The target is a regulatory helix-turn-helix protein of the LysR family, from Pseudomonadota.

Target sequence: MIETRLLRQFIALAEEPDFRRAAERLHMAQPPLSQAILRLEEQLGYPVFARTNRKVDLTAAGTAFLATARQVLAALEQGVAETRRVAQGRAGHLRPGFIQVTPYAHVLDALPFPLCT

Starting minibinder: QRFRRGDADVYLVPNEDGTLNVHIYYYEDGAQVEEVFTITDVADMLRLYAALERWAETGDEADAEEIADLLAAASEEAGDPGLRARILRALLQ

Predicted complex (target, then binder):
């Protein structure tokens, strides 16, 4: 399974295509970052940076994966935030919205949520 | 282990099988370059380590030449005639 750490390391190098600068941003040494990229490529089955070029350049696959990597991390962050809200009891303290269903097709929502004690 | 002088960084990264990976990072035309070599002979590893210590401290050309010789000899890209020269230039910049 692709770890989120690999996604962050990949994004850092893609945004700062220089091992020294990307590693500094991540507070790590350059070789572990280089090795992390190789591990990601092994897990993907395709290179995300050019292999015949000593310089740091994204492949077409790498450009496509960058968009996915960003989306995955954003979704995880959103999920963690929602989990924290639920754990703090916010869901259990939701009051039924007063659906002032006046006629009213446009004014009130039904709020299907459990009643907590 | 890292050895640094100027814009060149050299890292020694041991493998589980007893070989030694050598990562060299330097700049060429404003862009960073990474070269990776694998040293399998223990005597060469010891020579490389000693030369890197001296080079990092003093920048001596003889030490840079020894490093370049060891890394070029370890390269399986024997058909790359500029490799030694690029390594040496990186170490002396």
């Amino acid at each position: 399974m692709i770890e989120t750490r690999l996604l962050r390391q990949f994004i850092a190098l893609a945004e700062e295509p220089d091992f020294r600068r990307a590693a500094e941003r991540l507070h790590m040494a350059q070789p572990p970052l280089s090795q992390a990229i190789l591990r990601l490529e092994e897990q993907l089955g395709y290179p995300v940076f050019a292999r015949t070029n000593r310089k740091v350049d994204l492949t077409a696959a790498g450009t496509a994966f960058l968009a996915t990597a960003r989306q995955v991390l954003a979704a995880l962050e959103q999920g963690v935030a929602e989990t924290r809200r639920v754990a703090q009891g916010r869901a259990g303290h939701l009051r039924p919205g007063f659906i002032q269903v006046t006629p009213y097709a446009h004014v009130l929502d039904a709020l299907p949520f459990p009643l907590c004690t | 282990q890292r050895f640094r002088r100027g814009d060149a960084d050299v890292y020694l990264v041991p493998n589980e099988d007893g070989t030694l990976n050598v990562h060299i990072y330097y700049y060429e035309d404003g862009a960073q370059v990474e070269e990776v070599f694998t040293i399998t002979d223990v005597a060469d590893m010891l020579r490389l380590y000693a030369a890197l210590e001296r080079w990092a401290e003093t920048g001596d050309e003889a030490d840079a030449e020894e490093i370049a010789d060891l890394l070029a000899a370890a390269s399986e890209e024997a058909g790359d005639p500029g490799l030694r020269a690029r390594i040496l230039r990186a170490l002396l910049q």

All structures and binding changes here are computer predictions, not laboratory measurements.

Would you keep A8G+Y25L or drop it? Drop it; predicted binding suffers. The binder's Tyr25, on its third strand, lies against the target's Phe19, Gln30 and Pro31, while Ala8 only grazes the target's Arg20. The variant has no reliable pose. Losing the ring may matter, but so may putting a flexible glycine into a strand.

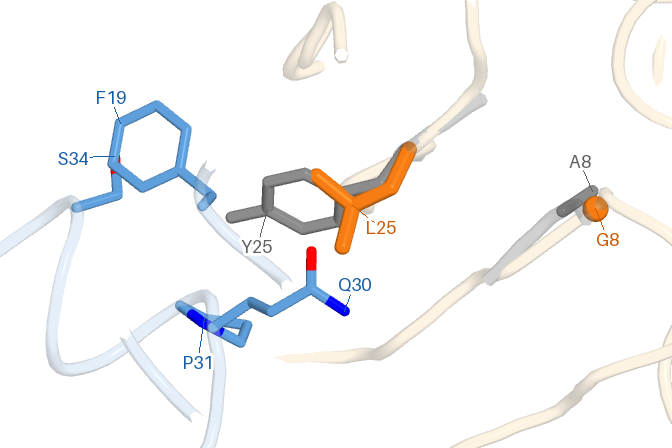
Y25L and A8G on the earlier pose, with old side chains gray, new ones orange, and target Phe19, Gln30, Pro31 and Ser34 blue. In every panel, a dashed line is a polar contact in that particular model; the description keeps to bonds found in a majority of the models.

How would you rate D9N+Y11W? Most likely harmful to predicted binding. On the binder's second strand, Asp9 forms a salt bridge with target Arg20, and both Asp9 and Tyr11 hydrogen-bond to target Gln30. The mutations remove a charge and a hydroxyl, either of which could explain why no convincing complex emerges.

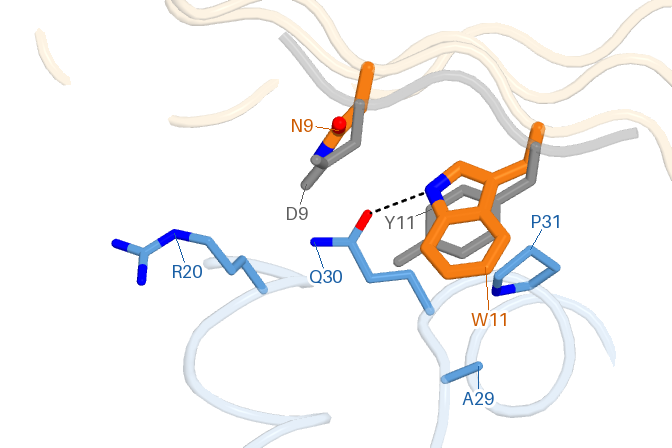
Y11W and D9N with target Arg20, Ala29, Gln30 and Pro31.

Does A8V+H23F reduce the binder's affinity? No, it is predicted to raise it, and this becomes the working design. Val8 has no lasting contact with the target, while Phe23 rests on target Pro31 as histidine did. A nonpolar ring may suit proline better, or valine may steady its strand; the contacts don't settle it.

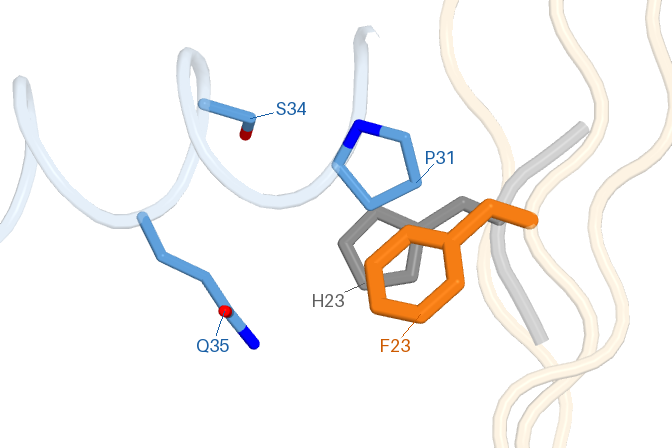
H23F with target Pro31, Ser34 and Gln35.

Suppose N21T+Y25W were present: would this be a poorer binder? No, a far better one in the prediction, so both mutations join the working design. Binder position 21 stays off the target. Trp25 covers target Phe19, Gln30 and Pro31, as tyrosine did, plausibly more fully with its broader ring. The binder's Arg4 and Asp9 gain contacts with Gln30, although its Asp7 loses a salt bridge to target Arg20.

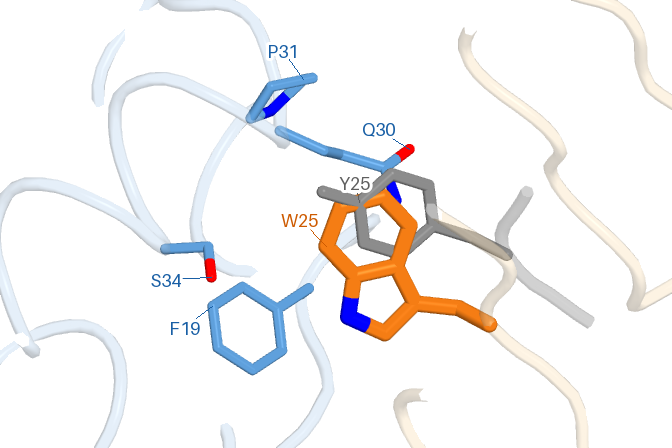
Y25W with target Phe19, Gln30, Pro31 and Ser34.

Is R4E+E35M one to keep? No; modelled binding suffers badly. Despite their like charges, the binder's Arg4 lies against target Arg20, and it also hydrogen-bonds to target Gln30. Glutamate looks complementary but holds neither contact. On the fourth strand, Met35 gives up the salt bridge from Glu35 to target Arg54 and scarcely reaches that residue.

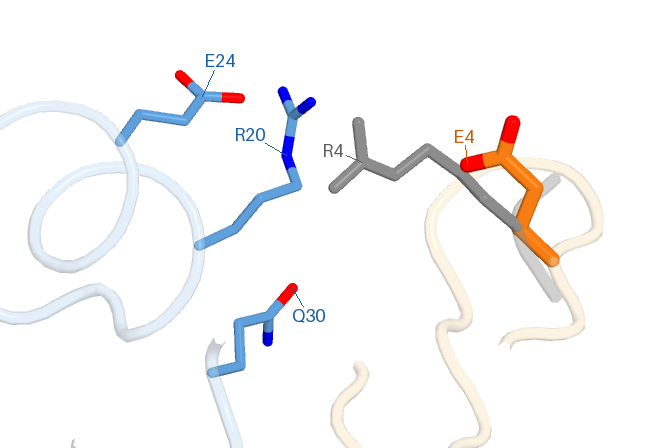
R4E with target Arg20, Glu24 and Gln30.

How does D9E+V33L rate? Very harmful to expected binding. The binder's Glu9 still hydrogen-bonds to target Gln30 but loses the salt bridge to Arg20, and binder Arg4 and Gly6 lose contacts there too. Leu33 adds target Lys55 to valine's contact with Arg54. One possibility is that the longer acid disturbs a closely fitted polar network.

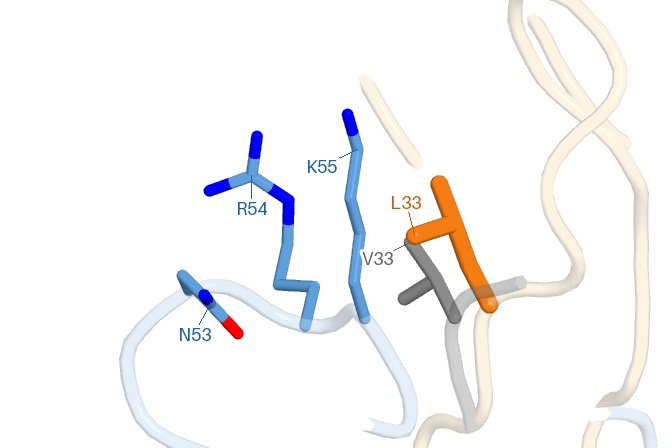
V33L with target Asn53, Arg54 and Lys55.

Does Q32N+E34G lower affinity? Yes, the predicted fall is steep. The binder's Gln32 and Glu34 pair backbone to backbone with target Val56 and Arg54, and they also hydrogen-bond to the target's Phe19 backbone and Ser34, respectively. The variant cannot be placed confidently. Asparagine may fall short, and glycine may loosen the strand.

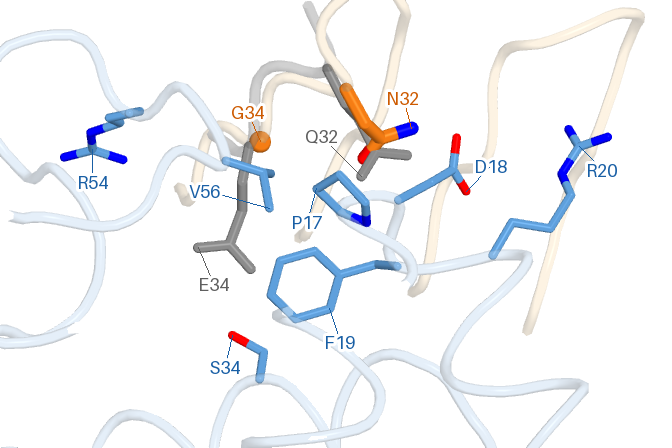
Q32N and E34G on the earlier pose, with target Asp18, Phe19, Ser34, Arg54 and Val56.

With E35Q, would the binder be poorer? No, it is predicted to be better, and the working design takes on this mutation. The binder's Gln35 lies against target Arg54 in place of the salt bridge, and its Tyr27 regains packing with target Asp18. An exposed ion pair may be worth little here, since it competes with water.

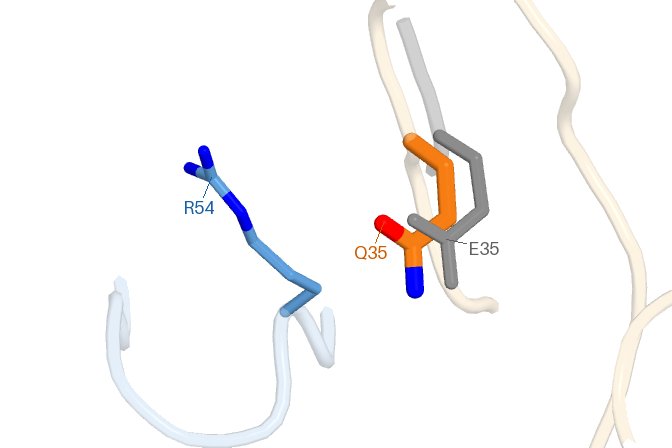
E35Q with target Arg54.

Would you keep V13R+D29E? Drop it; computed binding is much weaker. The binder's Val13 sits on target Pro31, whereas Arg13 meets target Gln35 instead, and binder Arg4 loses its contacts. In a binder loop, Glu29 gives up a marginal touch on target Lys55. Removing a compact nonpolar partner from the proline is a plausible cause.

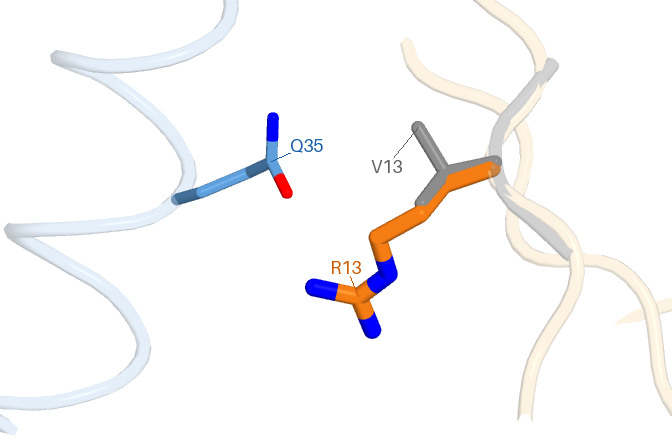
V13R with target Gln35, the old binder laid onto the new pose.

How would you rate W25Y+P81E? Strongly harmful, by prediction. The binder's Tyr25 reaches the same target residues as tryptophan, but binder Arg4 and Asp9 lose contacts with target Gln30, and Val13 leaves target Pro31. This partly reverses what accompanied Y25W, suggesting that the larger ring helps seat its neighbours. Position 81 makes no stable contact, though removing its loop proline could also contribute.

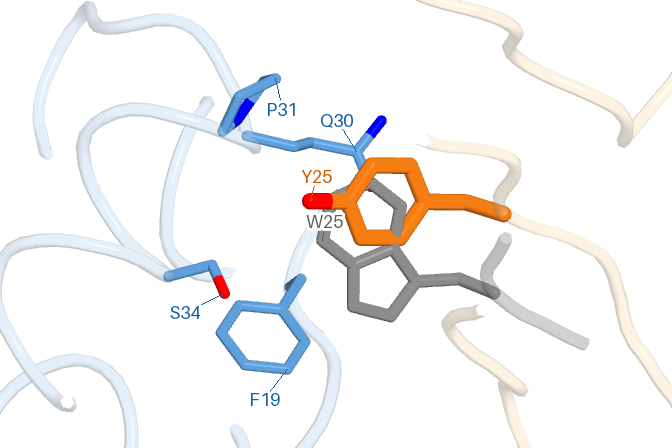
W25Y with target Phe19, Gln30, Pro31 and Ser34.

Does R4K+E34Y reduce affinity? Yes, greatly, according to the prediction, and no dependable pose remains. Lysine keeps the charge at binder position 4 but may not reproduce arginine's hydrogen bond to target Gln30. Tyrosine may be too bulky where the binder's Glu34 fits against target Phe19 and Ser34.

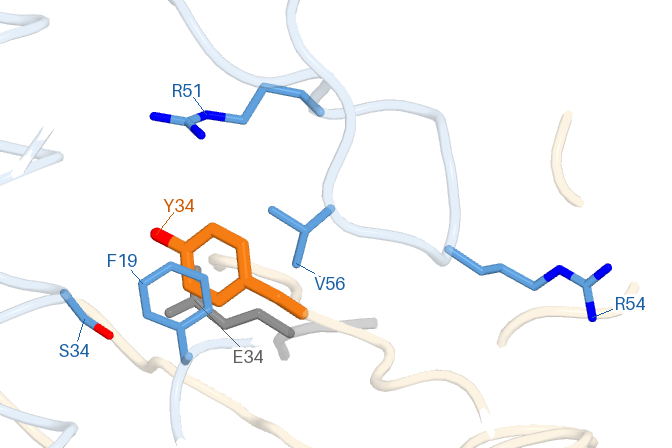
E34Y with target Phe19, Ser34, Arg51, Arg54 and Val56.

Suppose D29S+E77F were present: would binding be poorer? Yes, far poorer in the model. Both sit in binder loops: Asp29 only brushes target Lys55, and neither new residue holds a contact. Binder Arg4 loses its bond to target Gln30, and Gln32 its side-on packing with target Val56, but the contacts don't explain how these mutations cause that.

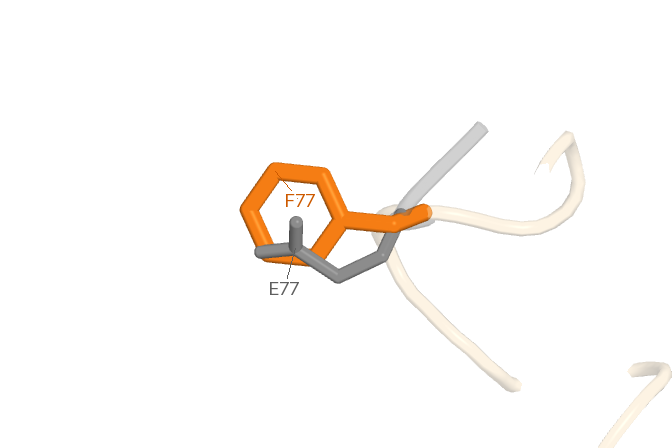
E77F, with the old binder laid onto the new pose and no target residue close enough to draw.

Would you keep R89A or drop it? Either way; predicted binding hardly shifts, and the working design retains arginine. This position on the binder's third helix makes no steady target contact with either side chain, which fits the result.

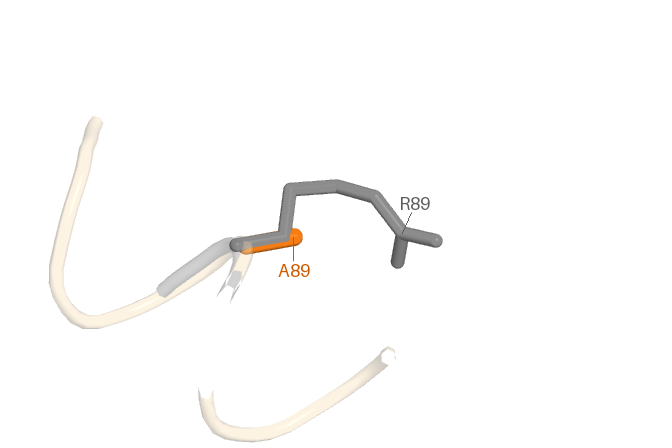
R89A, with no target residue close enough to draw.

How does D7N+F23L rate? Most likely very harmful to predicted binding. The binder's Phe23 now spans target Pro31, Ser34 and Gln35, while leucine reaches only Pro31, so lost coverage is a reasonable suspect. Binder position 7 remains at the fringe of target Arg20, although nearby Asp9 loses its hydrogen bond to target Gln30.

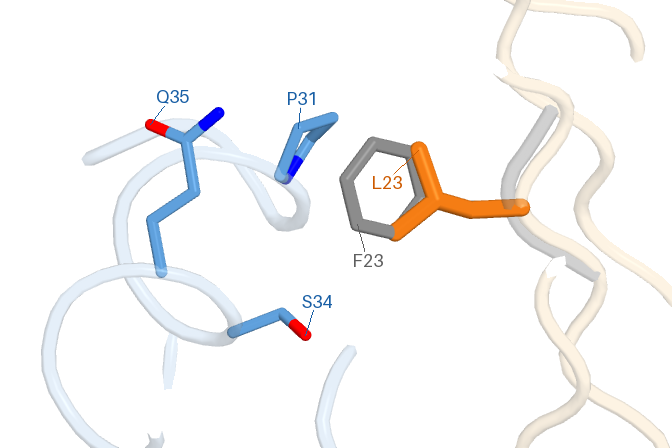
F23L with target Pro31, Ser34 and Gln35.

Does W25H weaken binding? Yes, the expected loss is large, and this time position 25 changes alone. The binder's tryptophan covers target Phe19, Gln30 and Pro31, and with histidine no trustworthy complex is found. A small, polar ring probably cannot fill that space.

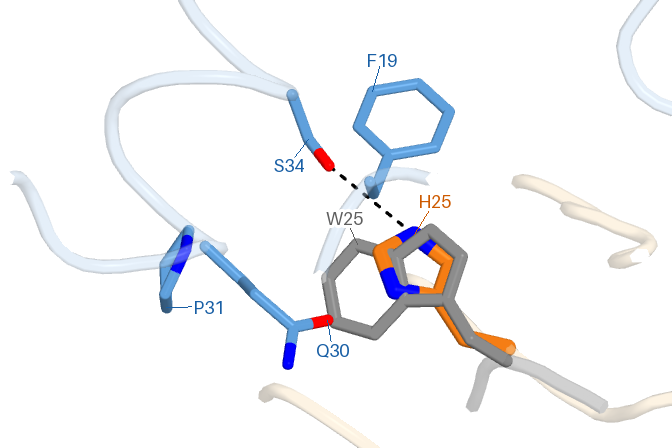
W25H with target Phe19, Gln30, Pro31 and Ser34.

With E34P, would this be a poorer binder? Yes, much poorer as modelled, with no well-defined pose. The binder's Glu34 touches target Phe19, hydrogen-bonds to Ser34 and pairs with the Arg54 backbone. Proline lacks both the carboxylate and a backbone NH, so it probably disrupts the side-chain bond and the pairing together.

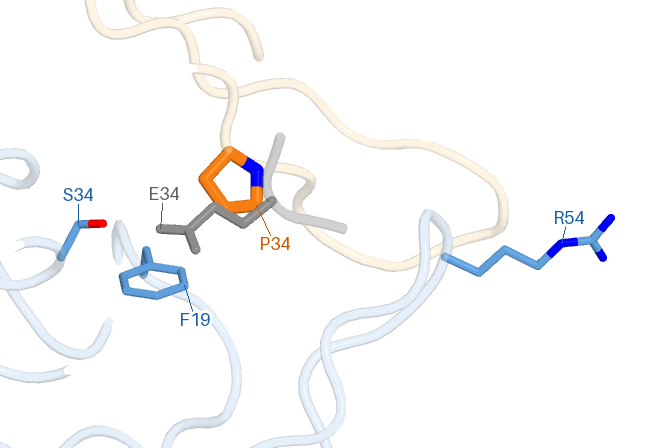
E34P with target Phe19, Ser34 and Arg54.

Is V33N one to keep? No; predicted binding falls sharply, and the binder has no clear placement. Its Val33 lies against target Arg54, between the two residues that pair with the target's backbone. Valine's branched, nonpolar side chain favors an extended strand, and asparagine may sacrifice both that shape and the packing.

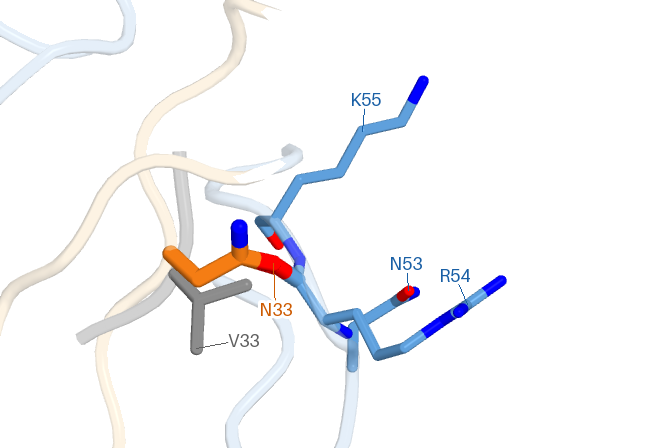
V33N with target Asn53, Arg54 and Lys55.

The best design overall carries A8V+N21T+H23F+Y25W+E35Q. It has a confidently modelled interface and is predicted to bind far better than the starting binder.

Final sequence: QRFRRGDVDVYLVPNEDGTLTVFIWYYEDGAQVEQVFTITDVADMLRLYAALERWAETGDEADAEEIADLLAAASEEAGDPGLRARILRALLQ

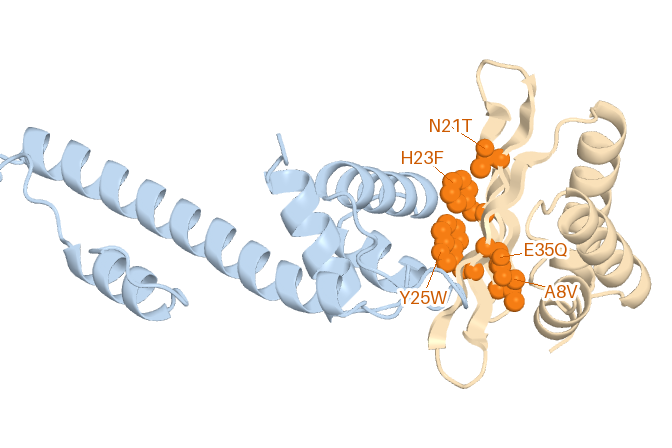
The final complex, with the target pale blue, the binder pale orange and the side chains that differ from the start as orange spheres.

So what does this target want? The predictions favor broad nonpolar cover around its Phe19, Gln30 and Pro31, supplied by the binder's Trp25, Phe23, Tyr11 and Val13. Tryptophan at 25 has the firmest support, since the other three were changed only in pairs. Beside that patch, they favor keeping the binder's Arg4 and short, acidic Asp9 against target Arg20 and Gln30, with Tyr11 also hydrogen-bonding to Gln30.

Along the target's Arg54 to Val56 loop, they favor a regular binder strand: Gln32 and Glu34 for backbone and side-chain hydrogen bonds, Val33 for packing, and neutral glutamine over glutamate at 35. They argue against smaller residues at binder positions 23 and 25, asparagine at 33, proline at 34, and choosing side chains by opposite charge alone.